User: Which surface of this YdhG-like domain-containing protein from Bacteroidota does the nanobody cover?

Target sequence: MKNEKKNIQNVDDYLATLTPDQQRHLEKIRELVLSASPELEEGLNYSTPAYRTNGKLVVGIAAAKRHTGFYVMSEAVMNQFKDRLMEYELAKTSFSIPLDKVPSAELVKQIVLARTTENSNGKSKSTSK

Starting nanobody: QVQLQESGGGLVQAGGSLRLSCAASGTGFSRYNMGWYRQAPGKQREWVAGITPGGSTAYADFVKGRFTISRDNAKNTVFLQMNSLKPEDTAVYYCNRRTWDRNGNYGPWGKGTQVTVSS

Here is the predicted structure of the unmutated complex.
Amino acid sequence: MKNEKKNIQNVDDYLATLTPDQQRHLEKIRELVLSASPELEEGLNYSTPAYRTNGKLVVGIAAAKRHTGFYVMSEAVMNQFKDRLMEYELAKTSFSIPLDKVPSAELVKQIVLARTTENSNGKSKSTSK
Amino acid sequence: QVQLQESGGGLVQAGGSLRLSCAASGTGFSRYNMGWYRQAPGKQREWVAGITPGGSTAYADFVKGRFTISRDNAKNTVFLQMNSLKPEDTAVYYCNRRTWDRNGNYGPWGKGTQVTVSS
Repeated sequence: MKNEKKNIQNVDDYLATLTPDQQRHLEKIRELVLSASPELEEGLNYSTPAYRTNGKLVVGIAAAKRHTGFYVMSEAVMNQFKDRLMEYELAKTSFSIPLDKVPSAELVKQIVLARTTENSNGKSKSTSK
Repeated sequence: QVQLQESGGGLVQAGGSLRLSCAASGTGFSRYNMGWYRQAPGKQREWVAGITPGGSTAYADFVKGRFTISRDNAKNTVFLQMNSLKPEDTAVYYCNRRTWDRNGNYGPWGKGTQVTVSS
């Protein structure tokens, strides 16, 4: 049996399941997220890349066919940044980054810091994800 | 699957310096945030310092200005330069990738390296 199904245990395993274009794009976004704070911890949430500070989820990312989904996991933080996210398709707690776009490092950092601050205040409404 | 080996600890007088090293086995080291942690007897393990793949750093307040974290991605190694050591720094020091596993647990952990600062 040469086609054993690989269990996804970490973000590198997740990346290996993607097409070259998806992998390239998600790795760019991953790098922006990790660069936002040395305190970030990386893992999987529902088999997709997710990031925590102090054990609490901050953001997540996942590849789709023609975009990378960026999961803010907070309606309040999404609303805080919605004017700066107008070029993307928005959902209640996430936005879609087309494969031909990459958000600024500054924007990603501010979203990560806003989520970290929200978690420190104990006010995240999306904790049940 | 990842193994971590800390070294460089020892006995030092207060005010002294030590340089800790952490060798990580496995591929992909250069893509992870890395951290140093410490655990004193009877205390919980606490974060000391972190470093991104690109070299951005952060430090716990209790070590600010005295410790410097660095990394050598080609050698899969993370370092902690510890200066102006105090007896309160006495602990076992651990390095780790800042990752959690499928069960939500942080790890794996190495055996650590003992740092003892005499007054």

Model: It covers the target's P38–E39–L40 loop, the acidic strand carrying E41 and E42, and nearby Q9, D12 and A50–R52. Numbering is sequential along each chain, including the nanobody. Every structure and binding outcome here is a prediction, with no measured affinity behind it. The starting design is the first reference.

User: What happens with the nanobody edits T57S and T99E?

Model: Predicted affinity is essentially unchanged, so the reference stays. In CDR2, either side chain at 57 only grazes target P38. In CDR3, T99 brushes target E42, while E99 brushes both E42 and N10. Such marginal contacts may explain why the added negative charge matters little.

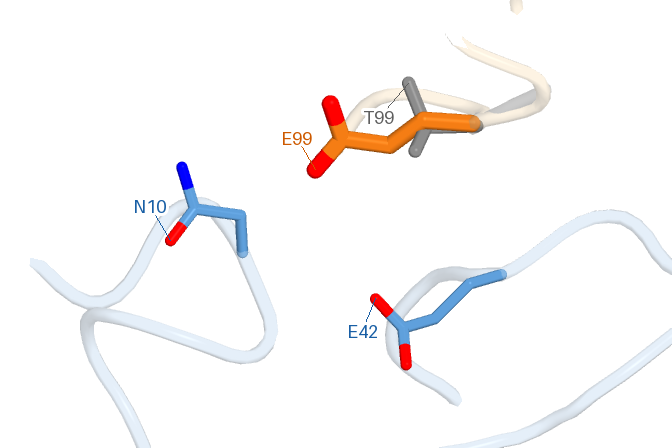
T99E near target N10 and E42, with the old side chain gray, the new one orange and target residues blue. These views use one predicted model apiece and draw its polar contacts as dashes; a bond that most other predictions lack is treated as absent in the text.

User: And N33F with T52Y?

Model: The modelled interface deteriorates sharply, and no reliable pose emerges. In the reference, CDR1's N33 hydrogen-bonds to the target backbone at S37 and L40, and CDR2's T52 rests against P38. Phenylalanine cannot make those bonds, and either ring could crowd the loop.

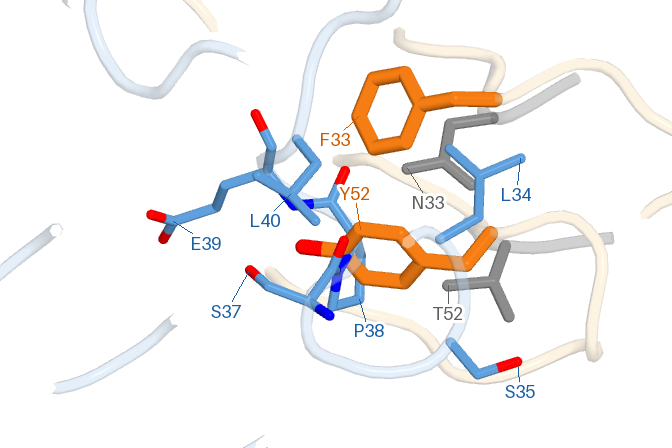
T52Y and N33F, laid onto the reference pose, beside target L34, S35 and S37–L40.

User: What about T99R alone?

Model: This candidate is predicted to bind worse. The threonine's light touch on target E42 gives way to an uncertain pose. Arginine might seem suited to an acidic neighbor, and the contacts do not explain the loss.

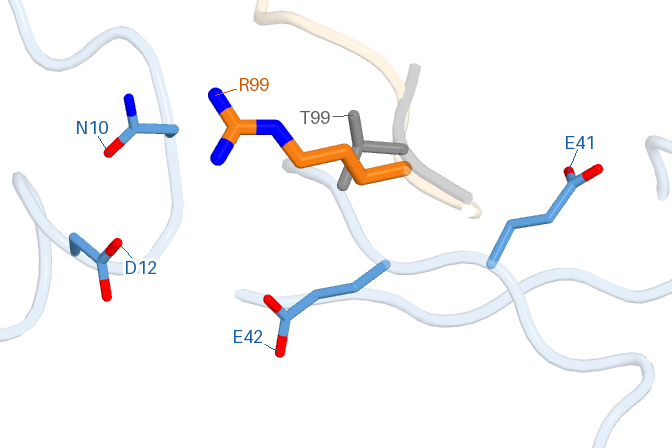
T99R near target N10, D12, E41 and E42.

User: How do N33L and R102M fare?

Model: Predicted affinity falls, with no dependable placement. Leucine resembles N33 in size but lacks the amide that bonds to the target loop. The other edit removes CDR3's R102, which hydrogen-bonds to the backbone of target I8 and lies against Q9. Either loss could contribute.

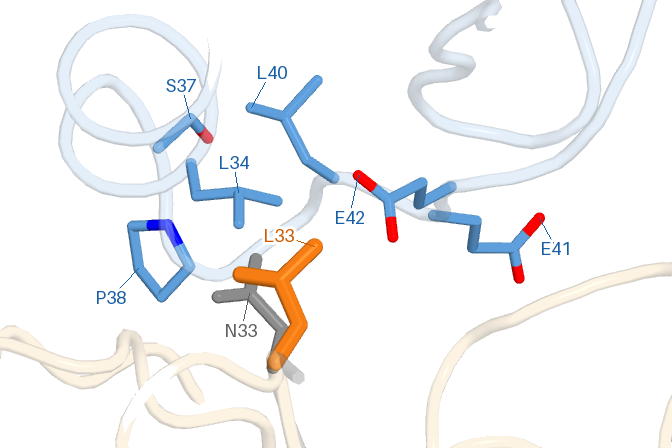
N33L beside target L34, S37, P38 and L40.

User: Suppose I51R accompanies R102L?

Model: The modelled interface holds about level, leaving the reference in place. CDR2 position 51 skims target P38 before and after. L102 keeps the Q9 contact without the I8 bond, while binder N33 gains a bond to target L34's backbone. Arginine at 102 thus looks dispensable, which casts suspicion on N33L in the previous candidate.

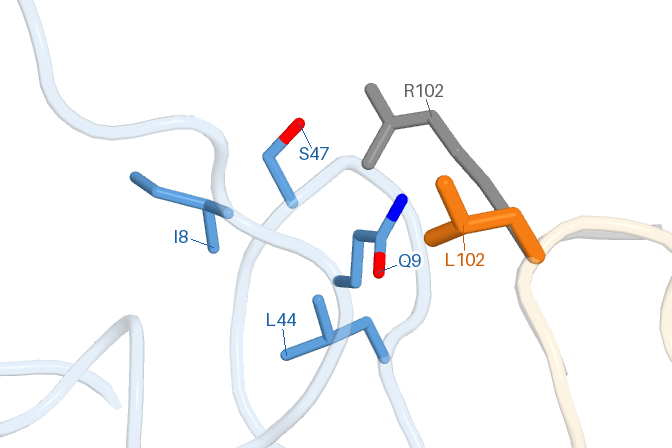
R102L near target I8, Q9, L44 and S47.

User: What does Y106Q do?

Model: Predicted affinity rises, and this becomes the reference. CDR3's Y106 lies against target E41 and hydrogen-bonds to it, whereas Q106 has no lasting contact. Elsewhere, binder R31 gains a salt bridge with target E27, and binder R98 loses its bond to the L40 backbone. Removing the ring may let the nanobody settle differently, though the local contacts alone do not explain the gain.

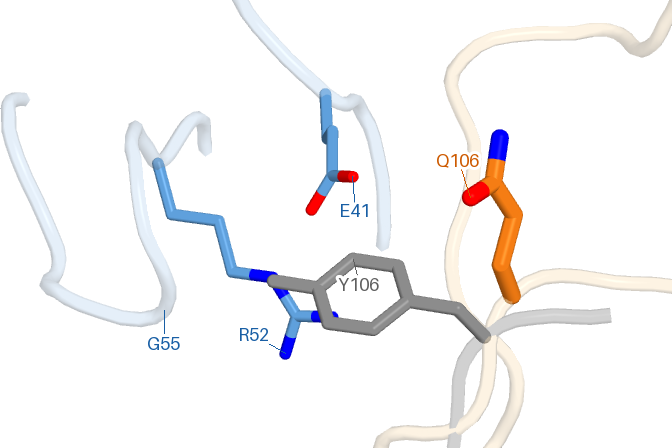
Y106Q near target E41, R52 and G55.

User: And W100Q?

Model: The candidate is predicted to bind far worse, and its pose is unresolved. CDR3's W100 spreads across target E41, E42, G43, A50, Y51, R52 and L57, and pairs backbone to backbone with E42. Glutamine could keep that backbone bond in principle, so the likely loss is the indole's broad packing surface.

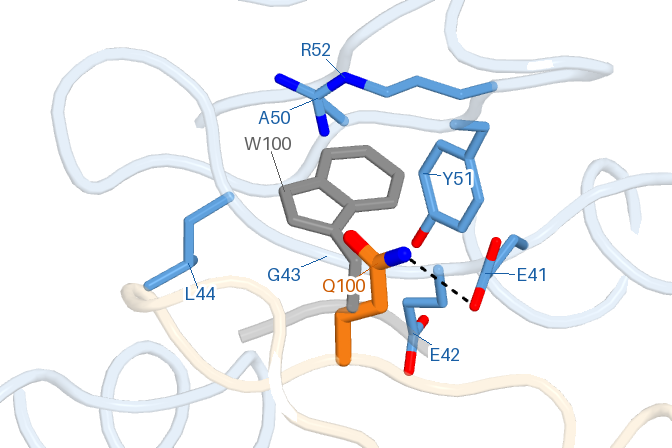
W100Q beside target E41–L44 and A50–R52.

User: How about T52S with R102T?

Model: The modelled interface improves, and both edits enter the reference. T52 presses on target S35 and P38; the smaller serine only skims them and L34. R102 has no stable contact in the outgoing reference, whereas T102 rests on target Q9. Shorter side chains may fit more easily here, but neither edit can be credited alone.

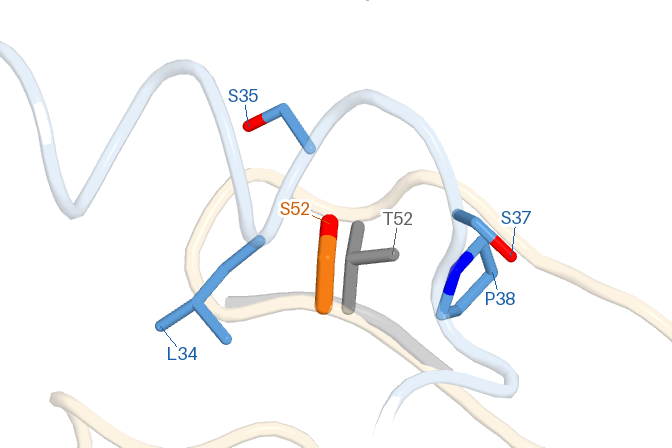
T52S near target L34, S35, S37 and P38.

User: What comes of R98E and W100F?

Model: Predicted affinity falls steeply, without a trustworthy pose. CDR3's R98 forms a salt bridge with target E41 and hydrogen-bonds to the E39 backbone, so glutamate would put a negative charge among acids. Phenylalanine at 100 stays aromatic but is smaller and lacks the indole NH, the probable donor to target L44's backbone. Both edits are plausible causes.

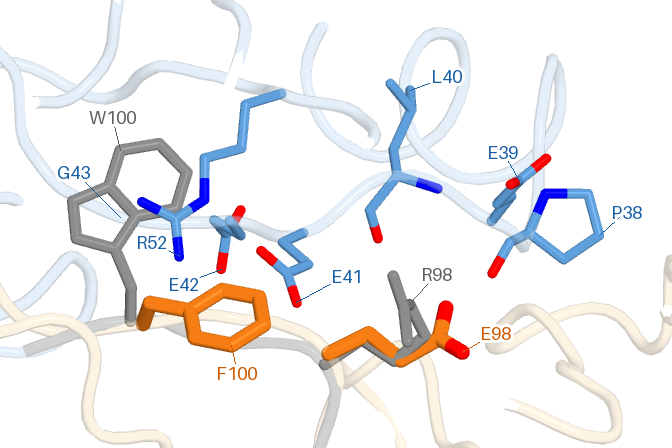
W100F and R98E, laid onto the reference pose, beside target P38–G43 and R52.

User: And A58R?

Model: The modelled interface deteriorates greatly. CDR2's A58 sits against target P38, and arginine touches both P38 and E39 without forming a salt bridge. The contacts give no clear cause, though a long charged chain may fit poorly where a methyl group suffices.

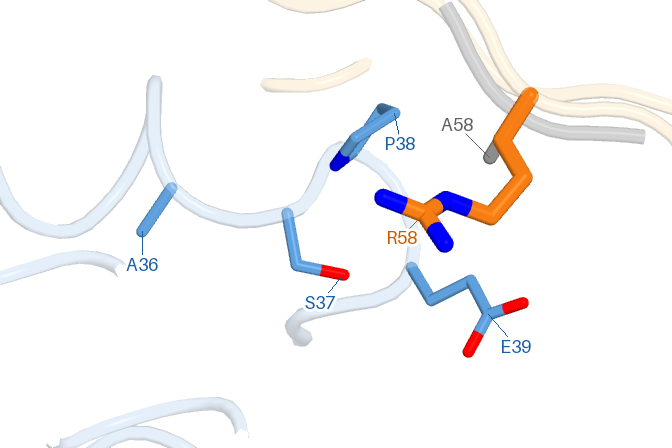
A58R near target A36–E39.

User: What about P53Y with W100L?

Model: This pair is predicted to bind much worse and cannot be placed with confidence. CDR2's P53 rests on target L34, and tyrosine changes both its bulk and the loop's rigidity. Leucine at 100 is hydrophobic but lacks tryptophan's wide, flat face. That echoes W100Q, although P53Y may contribute.

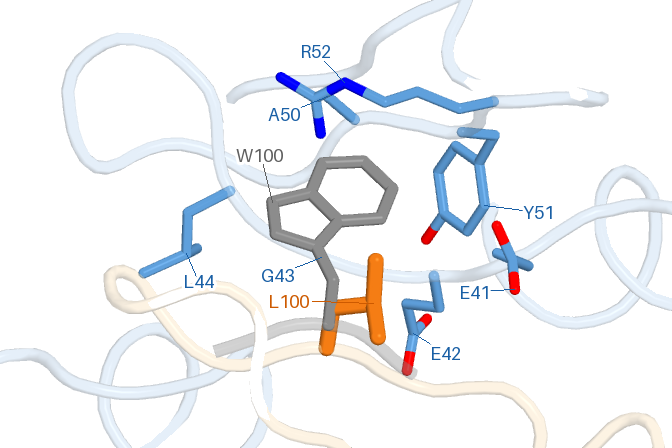
W100L beside target E41–L44 and A50–R52.

User: How do Y32H and N33Y turn out?

Model: Predicted affinity drops a long way, and the pose is uncertain. CDR1's Y32 hydrogen-bonds to target D12, which the shorter histidine may not reach. N33 nestles against target L34 and P38 while bonding to the S37 and L40 backbone, a setting probably too tight for tyrosine.

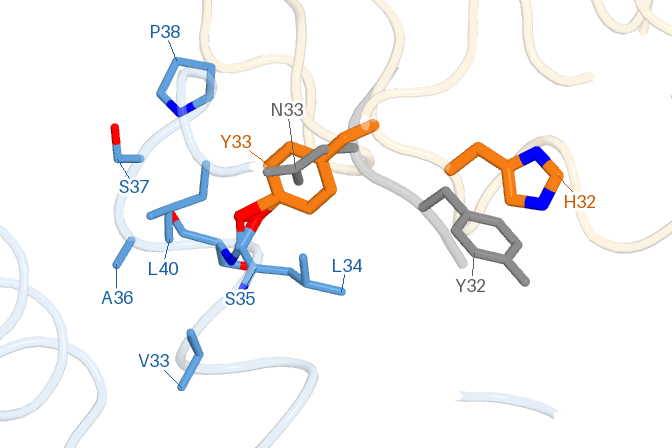
N33Y and Y32H near target V33–P38 and L40.

User: And R31Q with R98T?

Model: The modelled interface deteriorates severely, leaving no dependable pose. CDR1's R31 forms a salt bridge with target E27, despite lying near the positive R30, and R98 forms one with target E41. Neutral replacements can make neither bridge, a likely cost of uncertain division between the two.

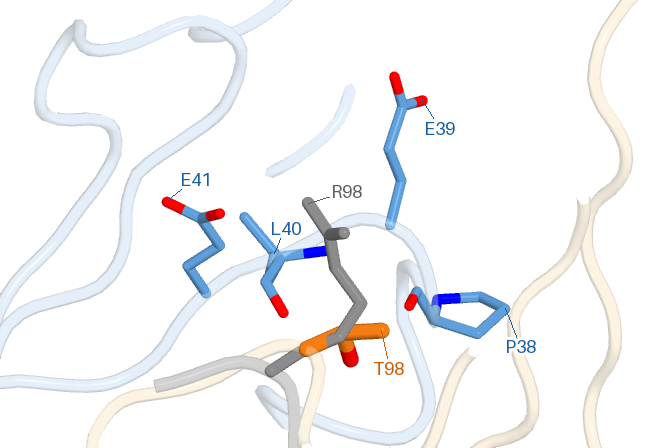
R98T, laid onto the reference pose, beside target P38–E41.

User: What happens with G54S and R98K?

Model: This candidate is predicted to bind better and becomes the reference. In CDR2, G54 has no persistent contact, but S54 hydrogen-bonds to target S35, and binder S56 now lies against S35 too. K98 preserves arginine's salt bridge with target E41 and its bonds to the E39 and E42 backbone, adding contact with L40. Either edit, or both, may supply the gain.

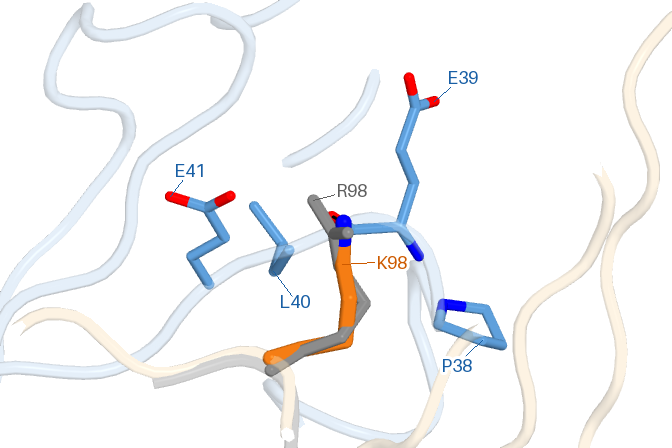
R98K beside target P38–E41.

User: And K98P with D101N?

Model: Predicted affinity falls heavily. P98 still touches target E41 and pairs with the E42 backbone, but loses the salt bridge and the contacts with E39 and L40. Binder T99 gains packing on E42, while R31 and N33 lose bonds to target R30 and L40, respectively. CDR3 position 101 has no steady contact either way, so losing the lysine is the likelier cause.

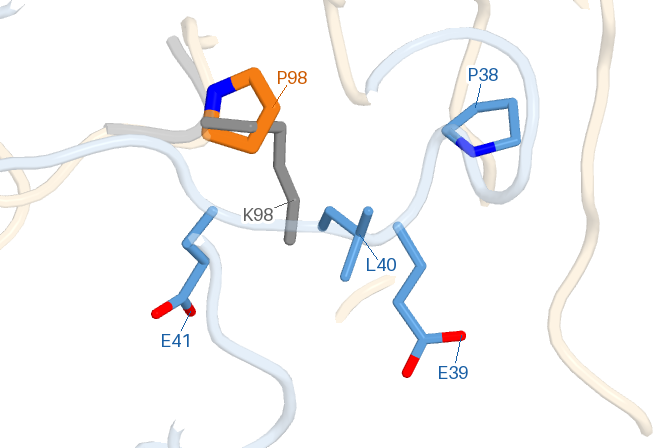
K98P beside target P38–E41.

User: Which design comes out best overall?

Model: The one carrying T52S, G54S, R98K, R102T and Y106Q. It has a confidently modelled interface and is predicted to bind far better than the start.

Final nanobody: QVQLQESGGGLVQAGGSLRLSCAASGTGFSRYNMGWYRQAPGKQREWVAGISPSGSTAYADFVKGRFTISRDNAKNTVFLQMNSLKPEDTAVYYCNRKTWDTNGNQGPWGKGTQVTVSS

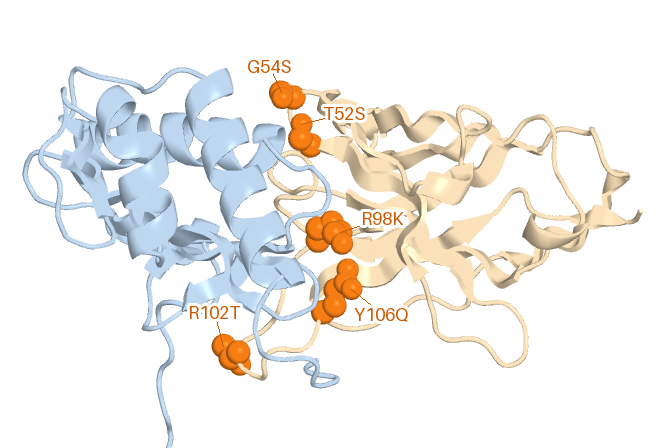
The final complex, with the target pale blue, the binder pale orange and side chains that differ from the start as orange spheres.

User: What does this target want from a binder?

Model: The predictions favor tryptophan at binder position 100, spanning target E41–G43 and A50–R52, and a positive side chain at 98 facing E41. They favor asparagine at 33 for the target loop's backbone, with R31 and Y32 retained; both bond to target D12 in the final model. Small residues suit the surface around target S35 and P38: serine at 52 and 54, alanine at 58. Glutamine is preferred over tyrosine at 106, and threonine fits at 102.

They disfavor arginine at 58 or 99 and glutamine at 100. Rings at 33 or 52, other smaller residues at 100 and loss of the positive charge at 98 also look costly, though that evidence comes only from paired edits.